Mutating a minibinder against a DUF4296 domain-containing protein

The target is a DUF4296 domain-containing protein: MLKQLISISLIVVLSTACSFKKQTAEISPDSVFTEDSMKLLLIDFYLTEASLRQLERSGKDVSLHSVHYYDLMLEKYNCDTSKITRSYQYWSRQPEKLQQLTNQALDSLIIMETILQDKK

The starting binder is: MTDRELARLFEMLRVYAEDEDVEELDLIAIAKEALREYAGVRDGDDDGDAGLRRAVEAFQRLFHRFMETVGEERRRR

Predicted complex (target, then binder):
């Protein structure tokens, strides 16, 4: 009896100590962007970069525009920078998937280009 | 790609081309070239390791630019 109670108490103490070490260091898949959302975010980033380059060439205020566009991204995805940071950390550990998403983003731009060229 | 996704992408493009000095086709051309250069999408047989590293590096560059911009604005508020 007493030895059993001591052993149970020791196990509980050890488990409690481990819990205080922040078991949430691993990134939950539910806390990051899905594959489809990551593809959209990549397209957002590349189009933003392209727009800022054109604005700079035209003599516009790039700093003002970049803040505006990045704020719009946060609103569009109903997220904060913490979700973007977690998503970056999560997907950077899956380079094959990240490459696939990058290629899919390129394919999407090619489709959009074809549609725009056909509208003439 | 779904019609809904396509509509979202064109709405995205319209926002980034709202300035009179920015044209939609120019944005697509620039973004395509950047994706090809940094993502390891090349003609021919690409070394799997090199292509994967380029995809991670491109993603890292985009992420750092975003965080630098957002961090700078928050410091000014």
């Amino acid at each position: 009896m007493l030895k059993q109670l001591i052993s149970i108490s020791l196990i509980v103490v050890l488990s409690t100590a481990c819990s205080f070490k922040k078991q949430t260091a691993e990134i939950s898949p539910d806390s990051v962007f899905t594959e489809d959302s990551m593809k959209l975010l990549l397209i957002d980033f590349y189009l933003t970069e392209a727009s800022l380059r054109q604005l700079e060439r035209s003599g516009k205020d790039v700093s003002l525009h970049s803040v505006h566009y990045y704020d719009l991204m946060l609103e569009k995805y109903n997220c904060d920078t913490s979700k973007i940071t977690r998503s970056y950390q999560y997907w950077s550990r899956q380079p094959e998937k990240l490459q696939q998403l990058t290629n899919q983003a390129l394919d999407s731009l090619i489709i959009m280009e074809t549609i725009l060229q056909d509208k003439k | 790609m779904t019609d809904r996704e396509l509509a979202r992408l064109f709405e995205m493009l319209r926002v980034y081309a709202e300035d009179e000095d920015v044209e939609e086709l120019d944005l697509i051309a620039i973004a395509k070239e950047a994706l090809r250069e940094y993502a390891g999408v090349r003609d021919g047989d690409d070394d799997g390791d090199a292509g994967l590293r380029r995809a991670v590096e491109a993603f890292q560059r985009l992420f750092h630019r975003f965080m630098e911009t957002v961090g700078e604005e928050r410091r000014r508020r």

All structures and outcomes here are computed rather than measured, and real binding may differ.

1. Grafting E18Q+D26A onto the starting binder, the first working design, leaves its predicted grip about the same. Binder E18 only grazes target H68 and Y69, and binder D26 only grazes target Q54. Neither replacement keeps a steady contact, which suggests that these peripheral acids contribute little. The mutations are not kept.

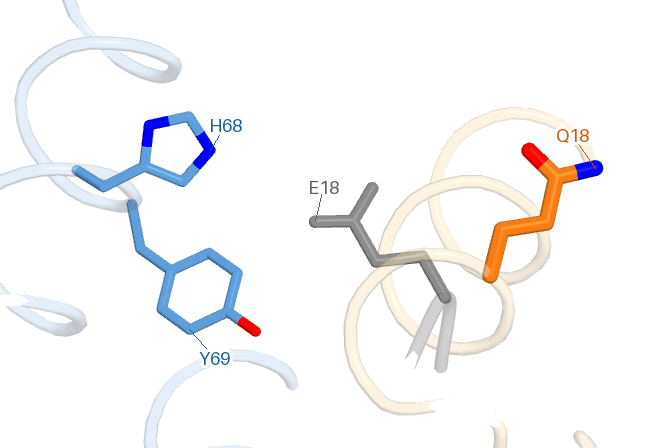
E18Q is shown with the old side chain in gray, the new one in orange, and target H68 and Y69 in blue. Dashes in these pictures mark polar contacts in a single prediction; the text follows the consensus of the predictions, so the two can differ.

2. L6P+Y16P pushes predicted binding sharply downward and is discarded. In the binder's first helix, L6 rests on target I115, while Y16 hydrogen-bonds to target D44 and T48 and lies against L47 and Y69. Neither proline holds a contact. Proline also lacks the amide hydrogen that a helix uses, so a distorted backbone may compound the loss of the side chains.

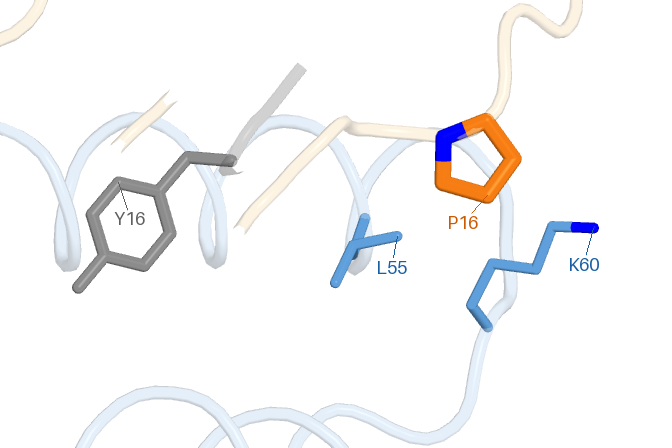
Y16P is shown with target L55 and K60, the old binder overlaid on the new pose.

3. The I30T+R77V variant is predicted to engage the target more strongly than the working design, and takes its place. In the binder's second helix, I30 touches target A50 and Q54. Threonine keeps the A50 contact, adds R53 and hydrogen-bonds to Q54. At the binder's end, V77 gives up a faint contact with target D71. A small hydroxyl-bearing residue plausibly suits the partly polar patch around Q54, although neither mutation is tested alone.

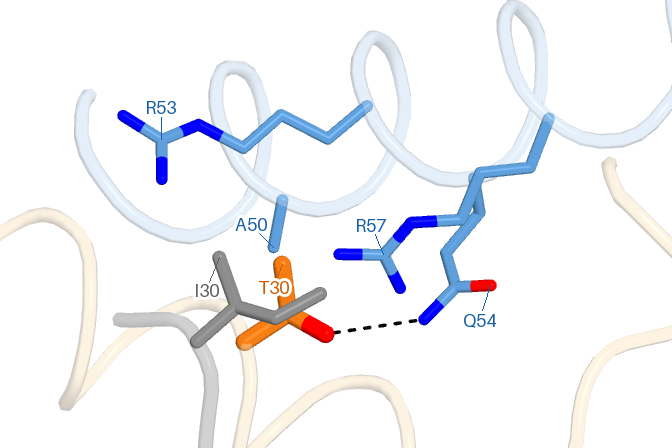
I30T is shown with target A50, R53, Q54 and R57.

4. Adding E5D+D26M to the working design leaves its modelled grip essentially unchanged, and the pair is not carried forward. Shortening binder E5 to aspartate loses a salt bridge to target K39. Binder M26 settles against target Q54 and makes a backbone hydrogen bond with it, where aspartate hardly touched. The loss and gain may cancel, or both may be small.

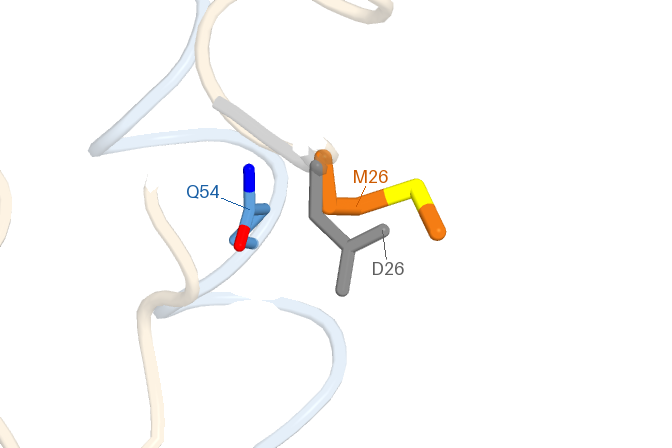
D26M is shown with target Q54.

5. F10V+A55F drives computed binding far down and is dropped. Binder F10, in the first helix, covers the hydrophobic patch of target M112, I115 and L116, which the shorter valine no longer holds. In the third helix, binder F55 extends alanine's contact with target Q99 to L98 and T102. Uncovering the patch is a likely cost, though the added ring may also be hard to accommodate.

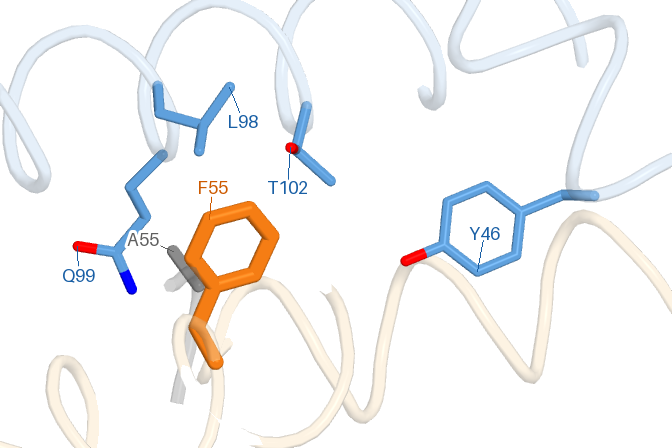
A55F is shown with target Y46, L98, Q99 and T102.

6. The A29P+Y38F variant is expected to bind less strongly than the working design, which stays. Binder Y38 hydrogen-bonds to target E49 and R53, whereas phenylalanine, lacking the hydroxyl, lies against target Y46. Binder position 29 merely brushes target E113 either way, but proline there may disturb the second helix, and the neighboring T30 loses its bond to target Q54. Either mutation could be responsible.

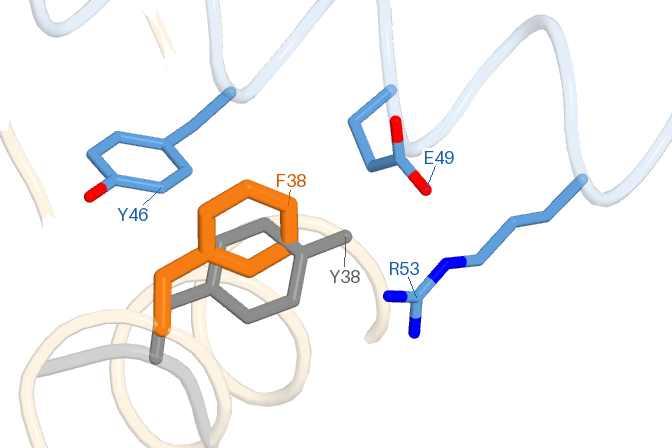
Y38F is shown with target Y46, E49 and R53.

7. Grafting on Y16L+V70S leaves the predicted grip about where it was, and neither is retained. Binder L16 gives up tyrosine's hydrogen bonds to target D44 and T48 but touches L47, S51 and Y69. In the third helix, binder S70 loses most of valine's contact with target Y70 and T81. Set beside the proline variant, this suggests that nonpolar contact and an intact helix matter more at binder position 16 than the hydroxyl does.

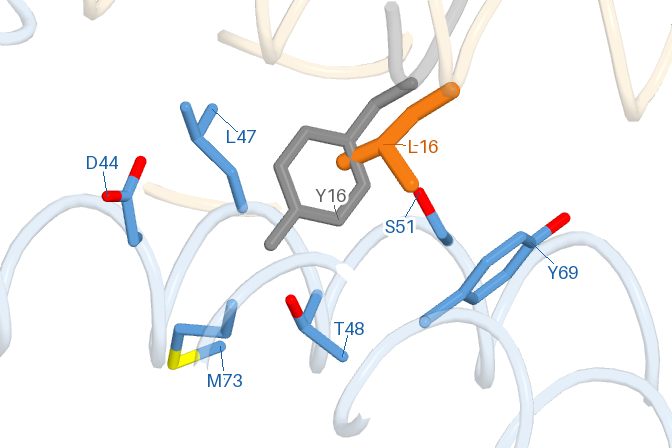
Y16L is shown with target D44, L47, T48, S51, Y69 and M73.

8. R8Q+E23Q basically moves predicted binding nowhere, and the working design stands. Binder R8, in the first helix, leans on target L40, which glutamine only skims. Binder position 23 lies in a loop and has no steady partner before or after. Neither charge appears important to the interface.

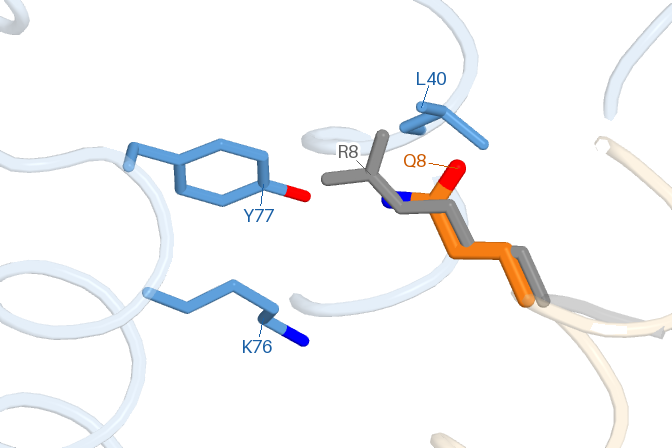
R8Q is shown with target L40, K76 and Y77.

9. The E24R+F59R variant engages the target far more weakly in the prediction and is set aside. Binder position 24 scarcely meets target L116 in either form. Binder F59, in the third helix, sits among target M38, L42, Y88 and L98. Of these, arginine retains only Y88, and it hydrogen-bonds to target T102. A long cationic side chain probably fits this largely nonpolar pocket poorly, though the charge reversal at 24 may contribute.

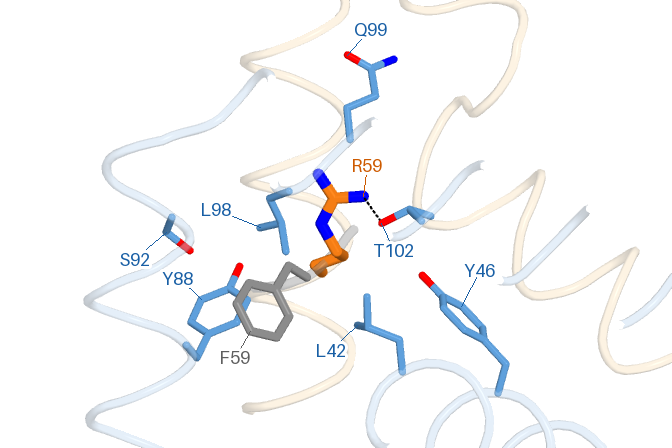
F59R is shown with target L42, Y46, Y88, S92, L98, Q99 and T102.

10. Introducing L9I+E33L loosens the modelled grip, so the pair is left behind. Binder I9 keeps leucine's contacts with target I43 and M112 and adds L40, while binder position 33 remains at the fringe of target R53. These contacts do not explain the decline. Binder M12 and L13 lose touch with target I43 and M112, respectively, so the β-branched isoleucine may shift the first helix.

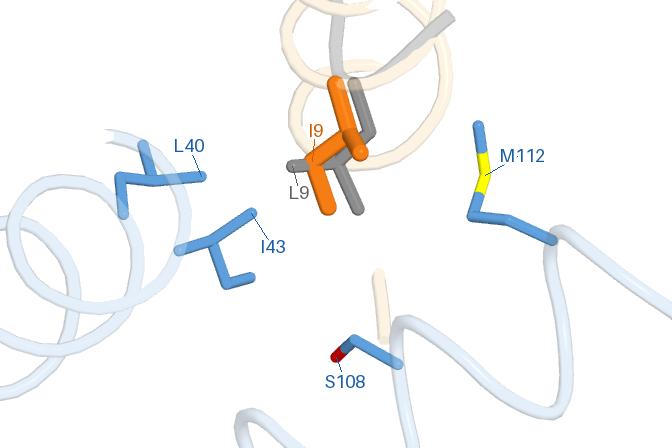
L9I is shown with target L40, I43, S108 and M112.

11. I28E+E37D sends predicted binding steeply downward and is rejected. Binder I28, in the second helix, nestles against target L109, M112 and E113. Glutamate lies instead by target L116 and Q117 and forms a salt bridge with K120. Binder D37 preserves the salt bridge to target R53, so the likelier cause is the loss of a hydrophobic anchor at 28, which the new ion pair apparently cannot replace.

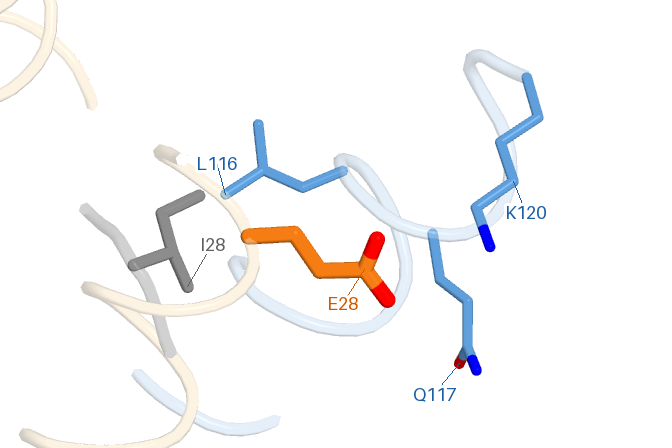
I28E is shown with target L116, Q117 and K120, the old binder overlaid on the new pose.

12. The F63L+F66S variant is computed to bind far less strongly than the working design and is not kept. In the third helix, binder L63 retains phenylalanine's contacts with target I84, T85 and Y88 and adds F45. Binder F66 spans target F45, Y70, L74, T81 and I84. Serine loses L74, T81 and I84 while hydrogen-bonding to target E49 and Y70. Shrinking both side chains probably removes more nonpolar burial than those bonds repay.

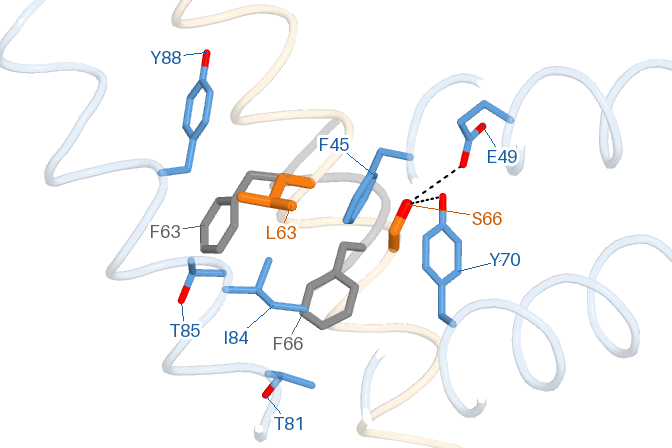
F63L+F66S is shown with target F45, E49, Y70, T81, I84, T85 and Y88.

13. Grafting L52M+F66L onto the working design makes little difference to its expected grip, and the pair is not adopted. Binder M52 meets target P95, E96 and Q99, just as leucine does. Binder L66 trades the ring's broad footprint for target M73 and I84. An aromatic ring thus seems dispensable at 66 when a sizeable hydrophobic side chain remains.

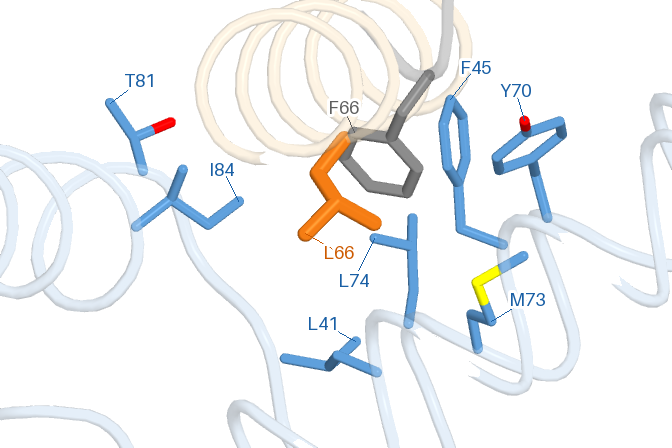
F66L is shown with target L41, F45, Y70, M73, L74, T81 and I84.

14. D26Y+F59D leaves predicted binding basically level, and the working design stays. Binder D59 loses the ring's contacts with target M38, Y88 and L98, but keeps L42 and hydrogen-bonds to Y46 and T102. Binder Y26 turns a marginal contact into hydrogen bonds with target Q54 and R57. The new bonds at either site may offset the lost packing. The arginine result at 59 therefore cannot be read as a ban on all charge.

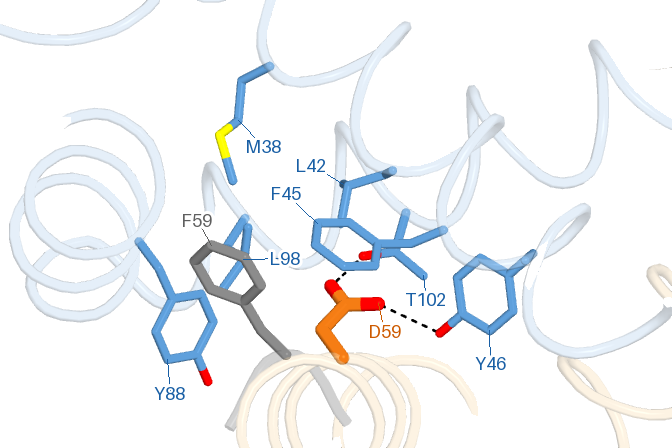
F59D is shown with target M38, L42, F45, Y46, Y88, L98 and T102.

15. The D26M+F66L variant is predicted to engage the target more strongly and becomes the working design. Binder M26 lies against target Q54, which aspartate only grazed. Binder L66 keeps target I84 and reaches L41, releasing F45, Y70, L74 and T81. Elsewhere, binder M12 and L27 gain contact with target L47, and binder E23 makes a backbone hydrogen bond to target Q54 as binder T30 loses its own bond there. Each mutation has appeared in a neutral pair, so the gain may need both, or their earlier partners may have masked it.

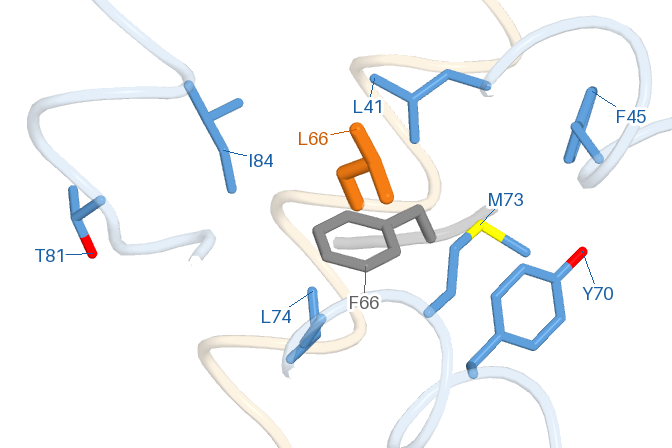
F66L is shown among target L41, F45, Y70, M73, L74, T81 and I84.

16. Adding M12F+R75P greatly loosens the predicted grip, and both are discarded. Binder M12, in the first helix, runs along target L40, I43, D44 and L47, whereas phenylalanine touches only D44 and K76. The rigid ring seems unable to follow the surface that flexible methionine fits. Binder position 75 has no steady contact either way, but proline could fray the end of the third helix.

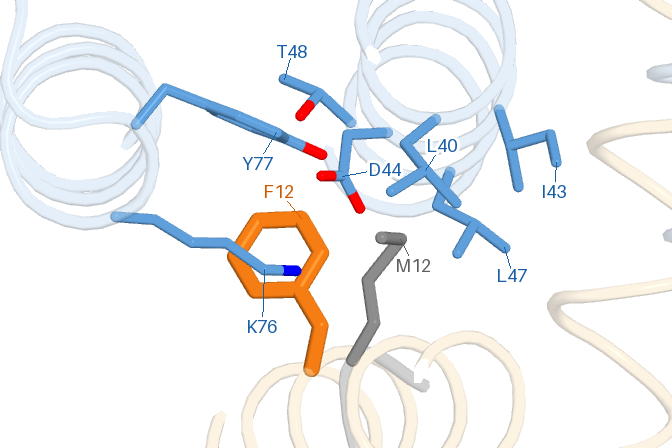
M12F is shown with target L40, I43, D44, L47, T48, K76 and Y77.

17. M12F+G48E pushes computed binding downward and is not carried forward. Binder F12 again abandons target L40, I43 and L47, while binder loop position 48 stays out of contact. A second decline with a different partner points to M12F as a liability. The larger drop in the preceding variant may reflect an added cost of proline.

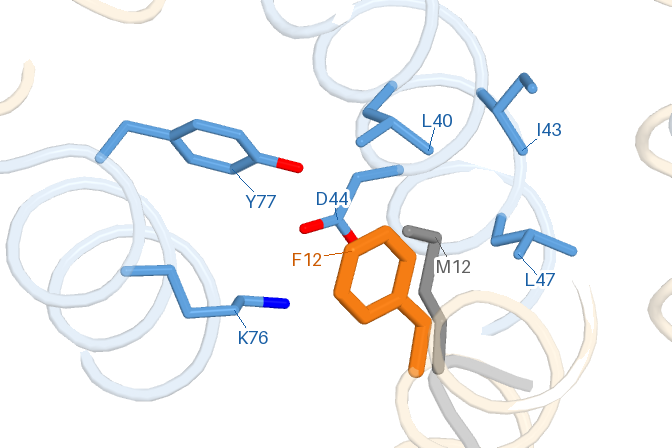
M12F is shown with target L40, I43, D44, L47, K76 and Y77.

18. The I28V+R76L variant is modelled to bind about as strongly as the working design, which is retained. Unlike glutamate, binder V28 preserves the contacts with target L109, M112 and E113, and it also reaches L116. Binder L76 forfeits arginine's salt bridge to target D71 with no evident net cost. Hydrophobic character appears to matter more at 28 than exact size.

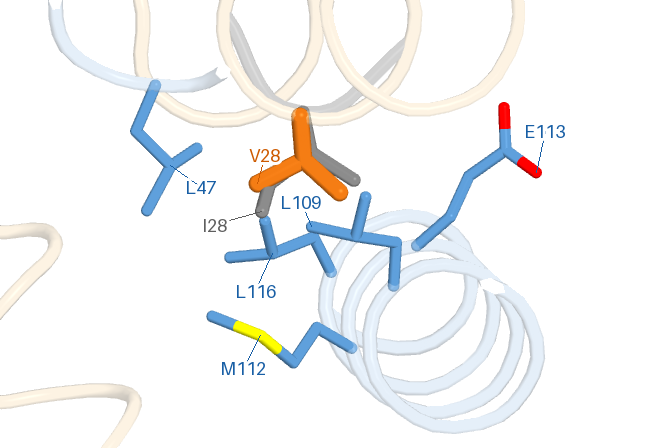
I28V is shown with target L47, L109, M112, E113 and L116.

The best design overall carries D26M+I30T+F66L+R77V, from variants 3 and 15. It is predicted to bind far better than the starting binder, with a confidently modelled interface.

Its sequence is: MTDRELARLFEMLRVYAEDEDVEELMLIATAKEALREYAGVRDGDDDGDAGLRRAVEAFQRLFHRLMETVGEERRRV

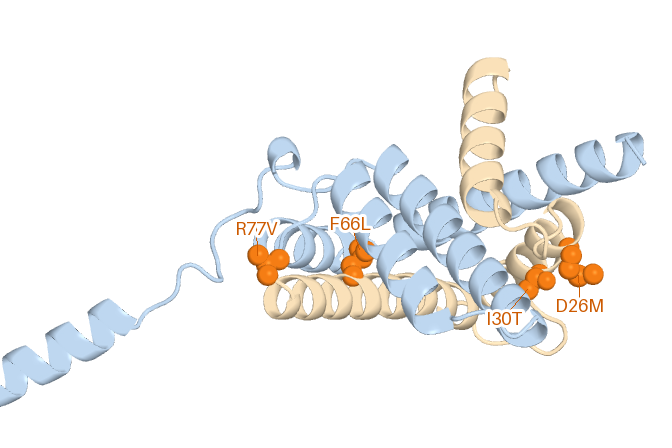
The final complex is shown with the target in pale blue, the binder in pale orange, and the side chains that differ from the start as orange spheres.

The predictions favor a binder that covers this target's nonpolar patches with all three helices. In the first, they favor a large hydrophobe at binder position 10 for target M112, I115 and L116, and flexible methionine at 12 for target L40, I43 and L47. Either tyrosine or leucine serves at 16. In the second, binder position 28 suits isoleucine or valine against target L109 and M112, while the best design places M26 against target Q54 and T30 against target A50. In the third, it keeps binder F63 against target I84 and Y88 and uses L66 against target L41 and I84. Binder F59 fills the pocket by target M38, L42 and L98, although aspartate is tolerated there alongside D26Y.

The predictions disfavor prolines within the binder's helices, and variants carrying valine at 10, phenylalanine at 12, glutamate at 28, arginine at 59 or serine at 66. Even the mild-looking L9I+E33L lowers predicted binding. Because all mutations come in pairs, these assignments to single positions remain inferences. Peripheral charges at binder positions 5, 8, 18, 23 and 76 appear replaceable, whereas a new hydrogen bond or salt bridge is an unreliable substitute for well-fitted hydrophobic contact.